Biochemist: Which surface does the binder cover, and what are the sequences?

Structural biologist: A largely helical face, with adjoining strands and loops, of a winged helix-turn-helix transcriptional regulator from Nocardia yamanashiensis. Structures and outcomes alike are in silico predictions, reflecting a model's view of the interface.

Biochemist: The target is MPRRTYDHYCAVSRALDVIGDRWSLLVVRELSSGPRRYSDLFADLPGISTDMLATRLKELERDGILTRRKAGPRATTAVYELTDTGADLRPVLDTLSAWGTPLLGERRSTDAVRAHWFALPLGRALAAAHGPGIITVQIGDTALHYEITDAGITHHDGPAPTPDHELHLTLTEAIEIATGTGELADIAEPA

The starting 65-residue minibinder is SEDKEDLFDRLFDAILSDDNDAAIELFEKLASQADSLEELIELYKSVTNLNPELADDLSKIIDRV

Predicted structure:
Amino acid sequence: MPRRTYDHYCAVSRALDVIGDRWSLLVVRELSSGPRRYSDLFADLPGISTDMLATRLKELERDGILTRRKAGPRATTAVYELTDTGADLRPVLDTLSAWGTPLLGERRSTDAVRAHWFALPLGRALAAAHGPGIITVQIGDTALHYEITDAGITHHDGPAPTPDHELHLTLTEAIEIATGTGELADIAEPA
Amino acid sequence: SEDKEDLFDRLFDAILSDDNDAAIELFEKLASQADSLEELIELYKSVTNLNPELADDLSKIIDRV
């Protein structure tokens, strides 16, 4: 397929040549906490077609944003994961999430929701509330952990083995923190 | 089911690797597990949109289902 380009000598235009297609940044969002199988990505991108997902994965791989690898030495399936270049998009997603927060509005009954979609706003709240450390956050059945340093915040699949803090949130509490209608100190008060 | 999700993953992994023989074999396995003809036709469309060279082989599989 021919690559879509603006042919503008502009860094924003060049970035959009890579990530500006529908679904492209949302695929990056789904890989931000760890590698995923094709079916995992498909399940967490509701509304995408299988051929659109495959096309986006091929394009992002060609452009050096993600790679495919075997899930393990004897696995017959691949996992997809961000390259270092792709991982540099995490701060872009964080800024986009912050900008988009006022657009969220009230949750509609037809809206899909995934607990891990709140990883970025939760990370911002945790950075504001805590100094450096490792924090496990459980949102219903979904676990994430954060590593907070002077250099910034990363988030990862699953609980940390030895966290400095462990928080348990309902999905409702995570949404309230993400939208600014609840605060971490008020909602997730330690037991 | 687990087997169906594994076959689904392996099919699209094969397509993205340009491994036509594996893609045909995996499509056939998925066809034998399809819940409906509509499901199978949608999978056929997705695969052949990505790789039109597979259309003849995959249509033969559908015809015998």

Each round mutates the incumbent, the best binder so far. First, D9N, R10L and F12D: is predicted binding up, down or flat?

Structural biologist: Down, sharply, with no reliable placement on the target. All three sit in binder helix 1. Originally, D9 forms a salt bridge with target R37 and hydrogen bonds with S39, R10 rests against target T76 and T77, and F12 against target Y38 and T50. Neutralising D9 and putting charge where a ring packs could both hurt.

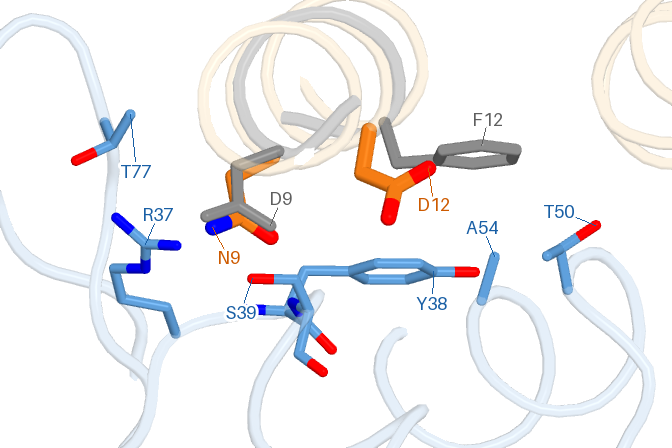
D9N and F12D laid onto the earlier pose near R37, Y38 and S39, with old side chains gray, new ones orange and target residues blue. Dashes in these pictures mark polar contacts in a single prediction; the text goes by what most predictions agree on, which may be fewer bonds.

Biochemist: After F12P, L16F and S17L, how well should it bind?

Structural biologist: Probably far less well, and no dependable pose emerges. In the incumbent, L16 lies against target A54, R68 and Y80, and S17 hydrogen-bonds to R68. Proline may distort helix 1, and phenylalanine may crowd the leucine's site.

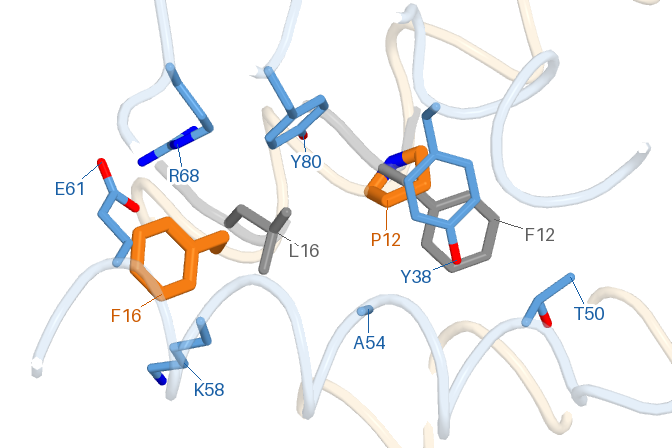
L16F and F12P laid onto the earlier pose near target Y38, A54 and Y80.

Biochemist: Do F8L, D13E and S17D favour binding or disfavour it?

Structural biologist: They strongly disfavour it in the prediction, leaving the pose uncertain. The original F8 contacts target Y38, S39 and T50, while D13 hydrogen-bonds to target Y80 and the A78 backbone. Glutamate may overreach those partners, though it isn't tested alone.

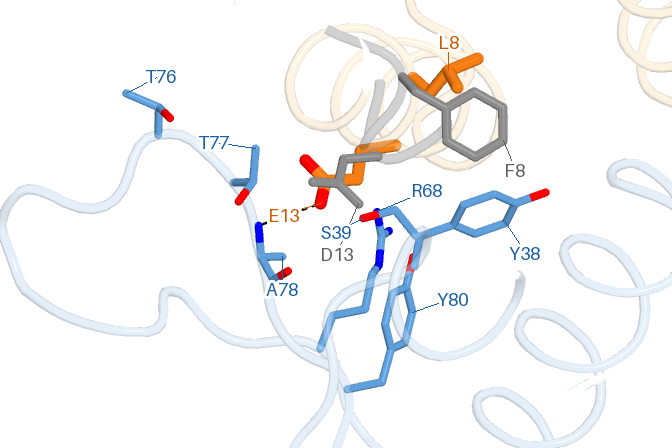
D13E and F8L near target Y38, A78 and Y80.

Biochemist: Is the F8L, L16I, L50F variant worth pursuing?

Structural biologist: Not for binding, which is predicted to be about unchanged, so the incumbent stays. L8 makes no stable contact, and the hydrogen bonds to target R68 go. However, I16 adds target L57 and K58, and F50, in helix 3, trades target D51 for T55 and K58. Binder E5 also gains a hydrogen bond to target S39, and binder D18 a salt bridge to K58. Gains and losses may cancel.

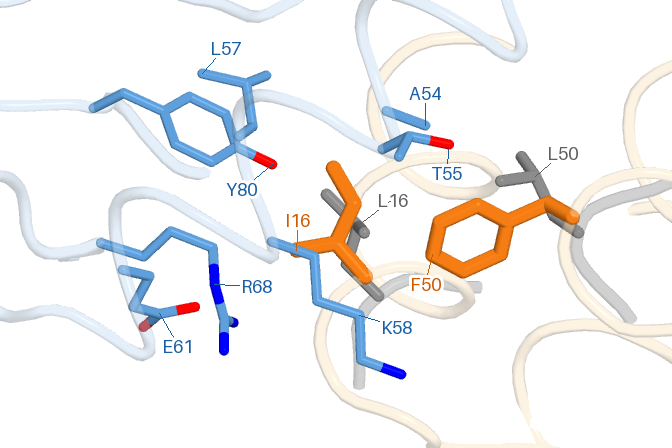
L16I and L50F near target A54, T55, L57 and K58.

Biochemist: Do D9Y, S17W and L50Q represent an improvement?

Structural biologist: No, a large predicted regression, without a trustworthy pose. Tyrosine cannot reproduce D9's salt bridge to target R37, tryptophan is much bulkier than serine, and glutamine puts a polar group where L50 meets target A54. Any could contribute.

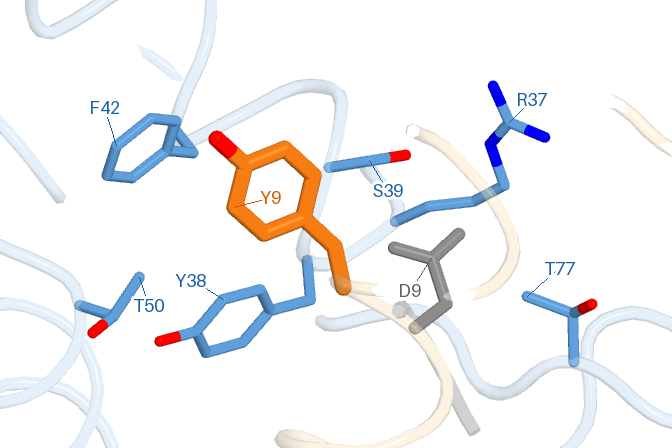
D9Y near target R37, Y38 and S39.

Biochemist: E5Q, L16Q and L50R: up, down or flat?

Structural biologist: Far down, the model says, and it cannot settle the binder's position. E5 only grazes target R37 and S39, so I suspect the two leucines, whose nonpolar packing around target A54 would suit polar replacements poorly.

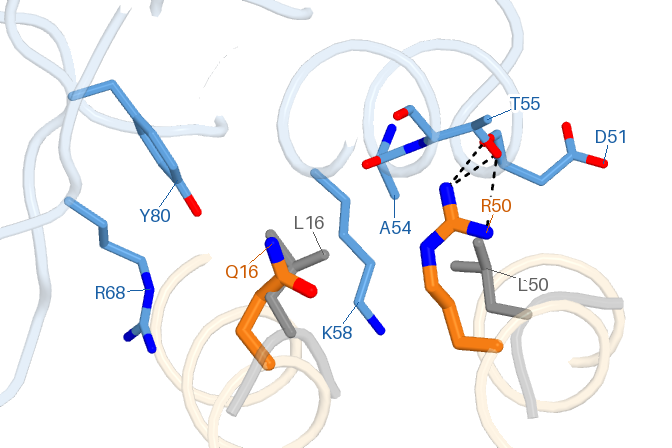
L16Q and L50R near target D51, A54 and Y80.

Biochemist: How well should it bind after F8W, L16E and S17D?

Structural biologist: Probably less well, again with no convincing pose. Acids near target R68 might seem attractive, but glutamate sacrifices L16's hydrophobic packing, and tryptophan may not fit F8's place beside target Y38.

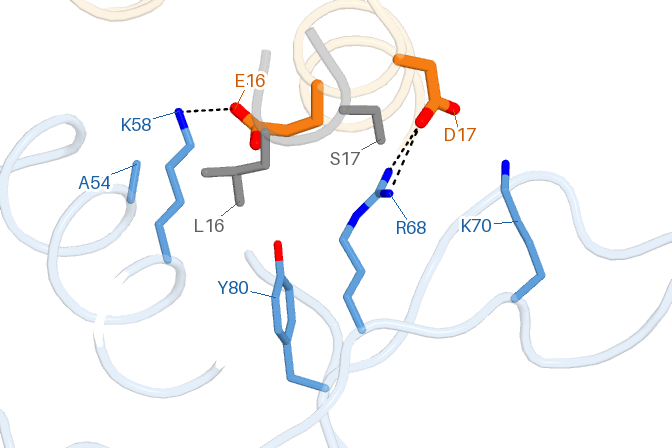
L16E and S17D near target A54, R68 and Y80.

Biochemist: Do S46G, L50V and I62V favour binding?

Structural biologist: They favour it, by the prediction, and this becomes the incumbent. G46 gives up serine's hydrogen bond to target T50, V50 keeps leucine's contacts with target D51 and A54, and position 62, in helix 4, stays off the interface. Binder F12 gains target A54, D18 pairs with target K58, and D6 swaps its target R37 salt bridge for a hydrogen bond to T76. Smaller side chains on helix 3 may let the binder seat better.

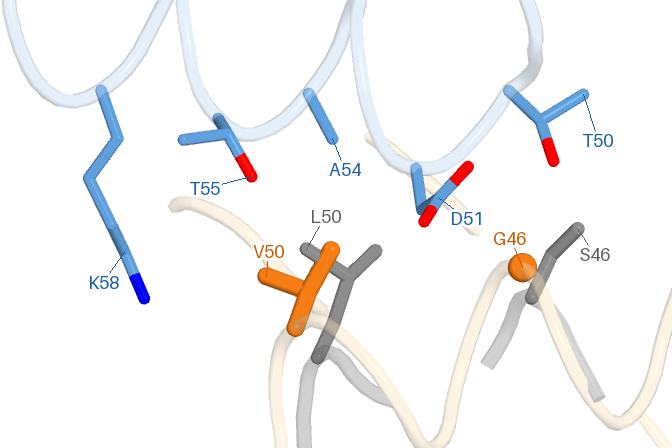
L50V and S46G near target T50, D51 and A54.

Biochemist: Is L16I with S17A and S36N worth pursuing?

Structural biologist: Yes, it is predicted to bind far better and takes over as incumbent. I16 keeps leucine's packing with target A54, L57, R68 and Y80 and adds Y38 and K58, so its branched shape may fill this site better. The hydrogen bonds from positions 16 and 17 to R68 disappear, suggesting they are dispensable. Binder E5 gains a hydrogen bond to target S39, while loop position 36 has no stable contact. L16I also appears in the flat fourth round, so I cannot credit it alone.

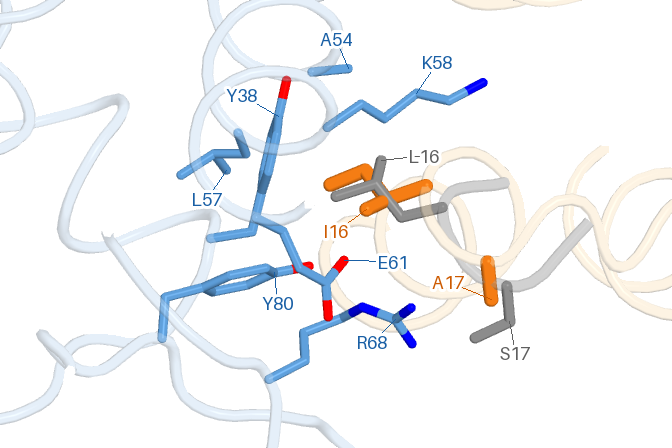
L16I and S17A near target Y38, L57, K58 and R68.

Biochemist: Are F8Y, R10G and A17M an improvement?

Structural biologist: No, a steep predicted regression. F8 by now touches target Y38, S39, F42 and T50, whereas Y8 holds none steadily, perhaps because its hydroxyl doesn't fit. G10 nearly loses target T76 and T77 and may loosen the helix. M17 gains packing against target R68, apparently not enough to compensate.

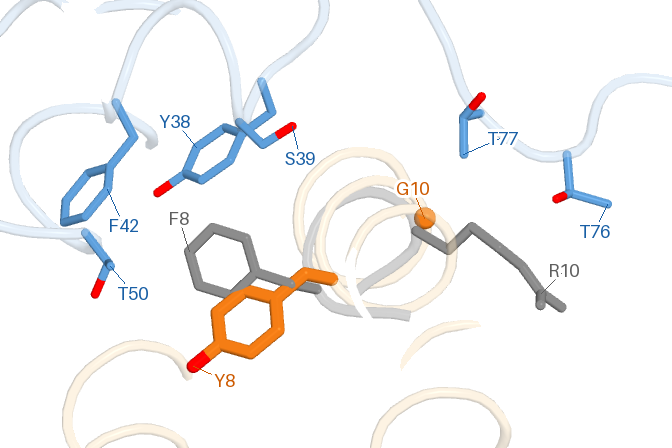
F8Y and R10G near target Y38, F42, T76 and T77.

Biochemist: L26A, T48V and E53A: up, down or flat?

Structural biologist: Up in the prediction, making this the incumbent. These positions, in helices 2, 3 and 4, have no lasting target contact before or after, and binder R10 even loses target T77. The contacts don't explain the gain, which might come from the binder's own fold.

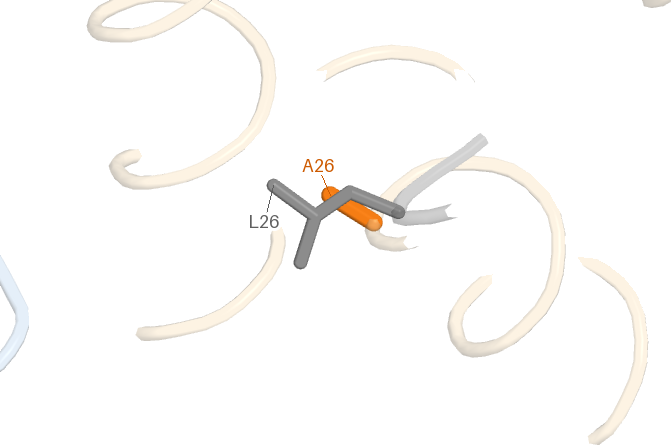
L26A, with no target residue close enough to draw.

Biochemist: After D3T, D6E and K45E, how well should it bind?

Structural biologist: Probably about as well, so we keep the incumbent. There, D6 is again paired with target R37. E6 loses that salt bridge, but binder E5 leaves its hydrogen bond with target S39 to take it up, possibly compensating. Positions 3 and 45 stay clear of the target.

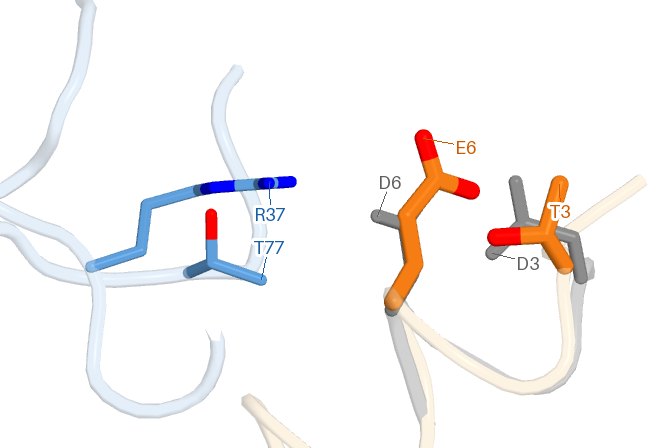
D6E and D3T, with target R37 and T77.

Biochemist: Do A34S, E42K and A55R favour binding or disfavour it?

Structural biologist: Neither, the model suggests, and they are not kept. These positions, in a loop and helices 3 and 4, never engage the target steadily, which may be why even a charge reversal is tolerated.

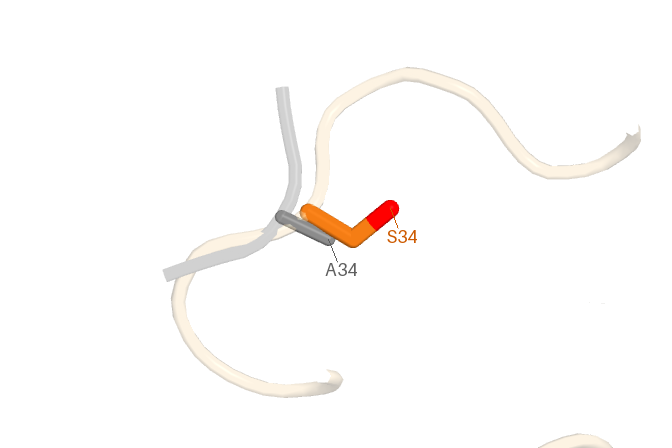
A34S, with no target residue within drawing distance.

Biochemist: Is the D6A, F12L, D18S variant worth pursuing?

Structural biologist: No, it is expected to bind far worse. A6 loses the salt bridge to target R37, and S18, in a loop, loses the one to K58. L12 keeps target Y38 but not T50, and binder F8 slips from target S39 and F42. E5 again takes over R37, as in the flat D6E round, so I suspect positions 12 and 18 more.

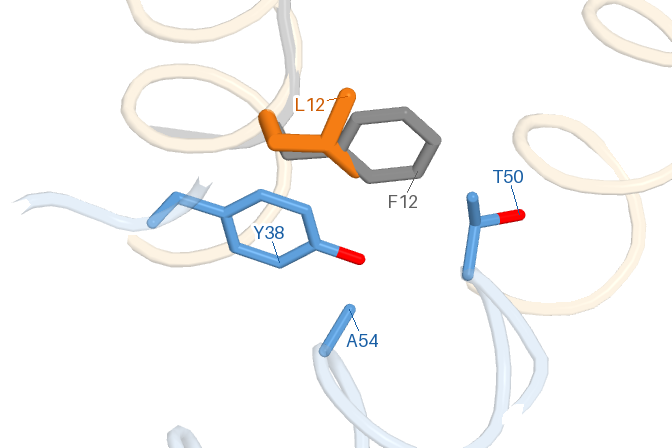
F12L near target Y38, T50 and A54.

Biochemist: Do E5D, D13P and D18E improve binding?

Structural biologist: No, the prediction is a major regression. E18 preserves the salt bridge to target K58, but the shorter D5 loses the hydrogen bond to target S39. P13 touches target Y38, A78 and Y80 without aspartate's hydrogen bonds. Binder F8 also loses target S39, F42 and T50, so proline may be disturbing helix 1.

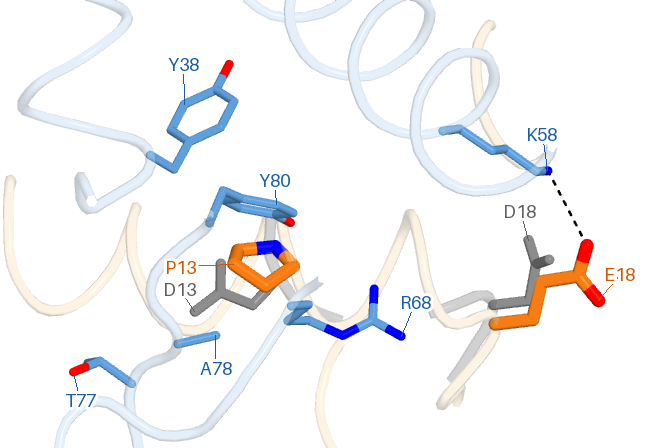
D13P and D18E near target K58, A78 and Y80.

Biochemist: Which design comes out best overall?

Structural biologist: The round eleven incumbent, carrying L16I, S17A, L26A, S36N, S46G, T48V, L50V, E53A and I62V. Its modelled interface is confident, and its predicted binding far exceeds the start's.

Its sequence is SEDKEDLFDRLFDAIIADDNDAAIEAFEKLASQADNLEELIELYKGVVNVNPALADDLSKIVDRV

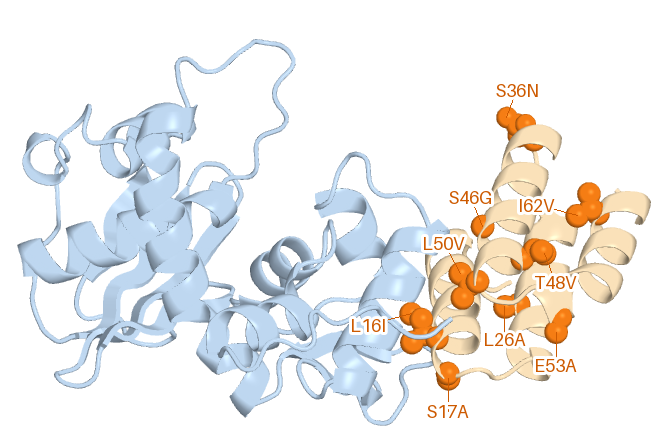
The final complex, with the target pale blue, the binder pale orange and side chains that differ from the start as orange spheres.

Biochemist: What does this target want from a binder?

Structural biologist: Mutations come in groups, so single-position preferences are inferences. The predictions favour an intact helix 1, with phenylalanines at 8 and 12 against target Y38 and T50, and isoleucine at 16 among target Y38, A54, L57 and Y80. Around these, they favour aspartate at 9 for target R37 and S39, aspartate at 13 for target A78 and Y80, another acid at 5 or 6 for R37, and one at 18 for target K58. On helix 3, binder N49 hydrogen-bonds to target D51, and the best design has small residues at 46 and 50, as it does at 17 on helix 1.

The predictions argue against proline in helix 1, polar replacements at 12, 16 or 50, larger rings at 8, and losing the charge at 9.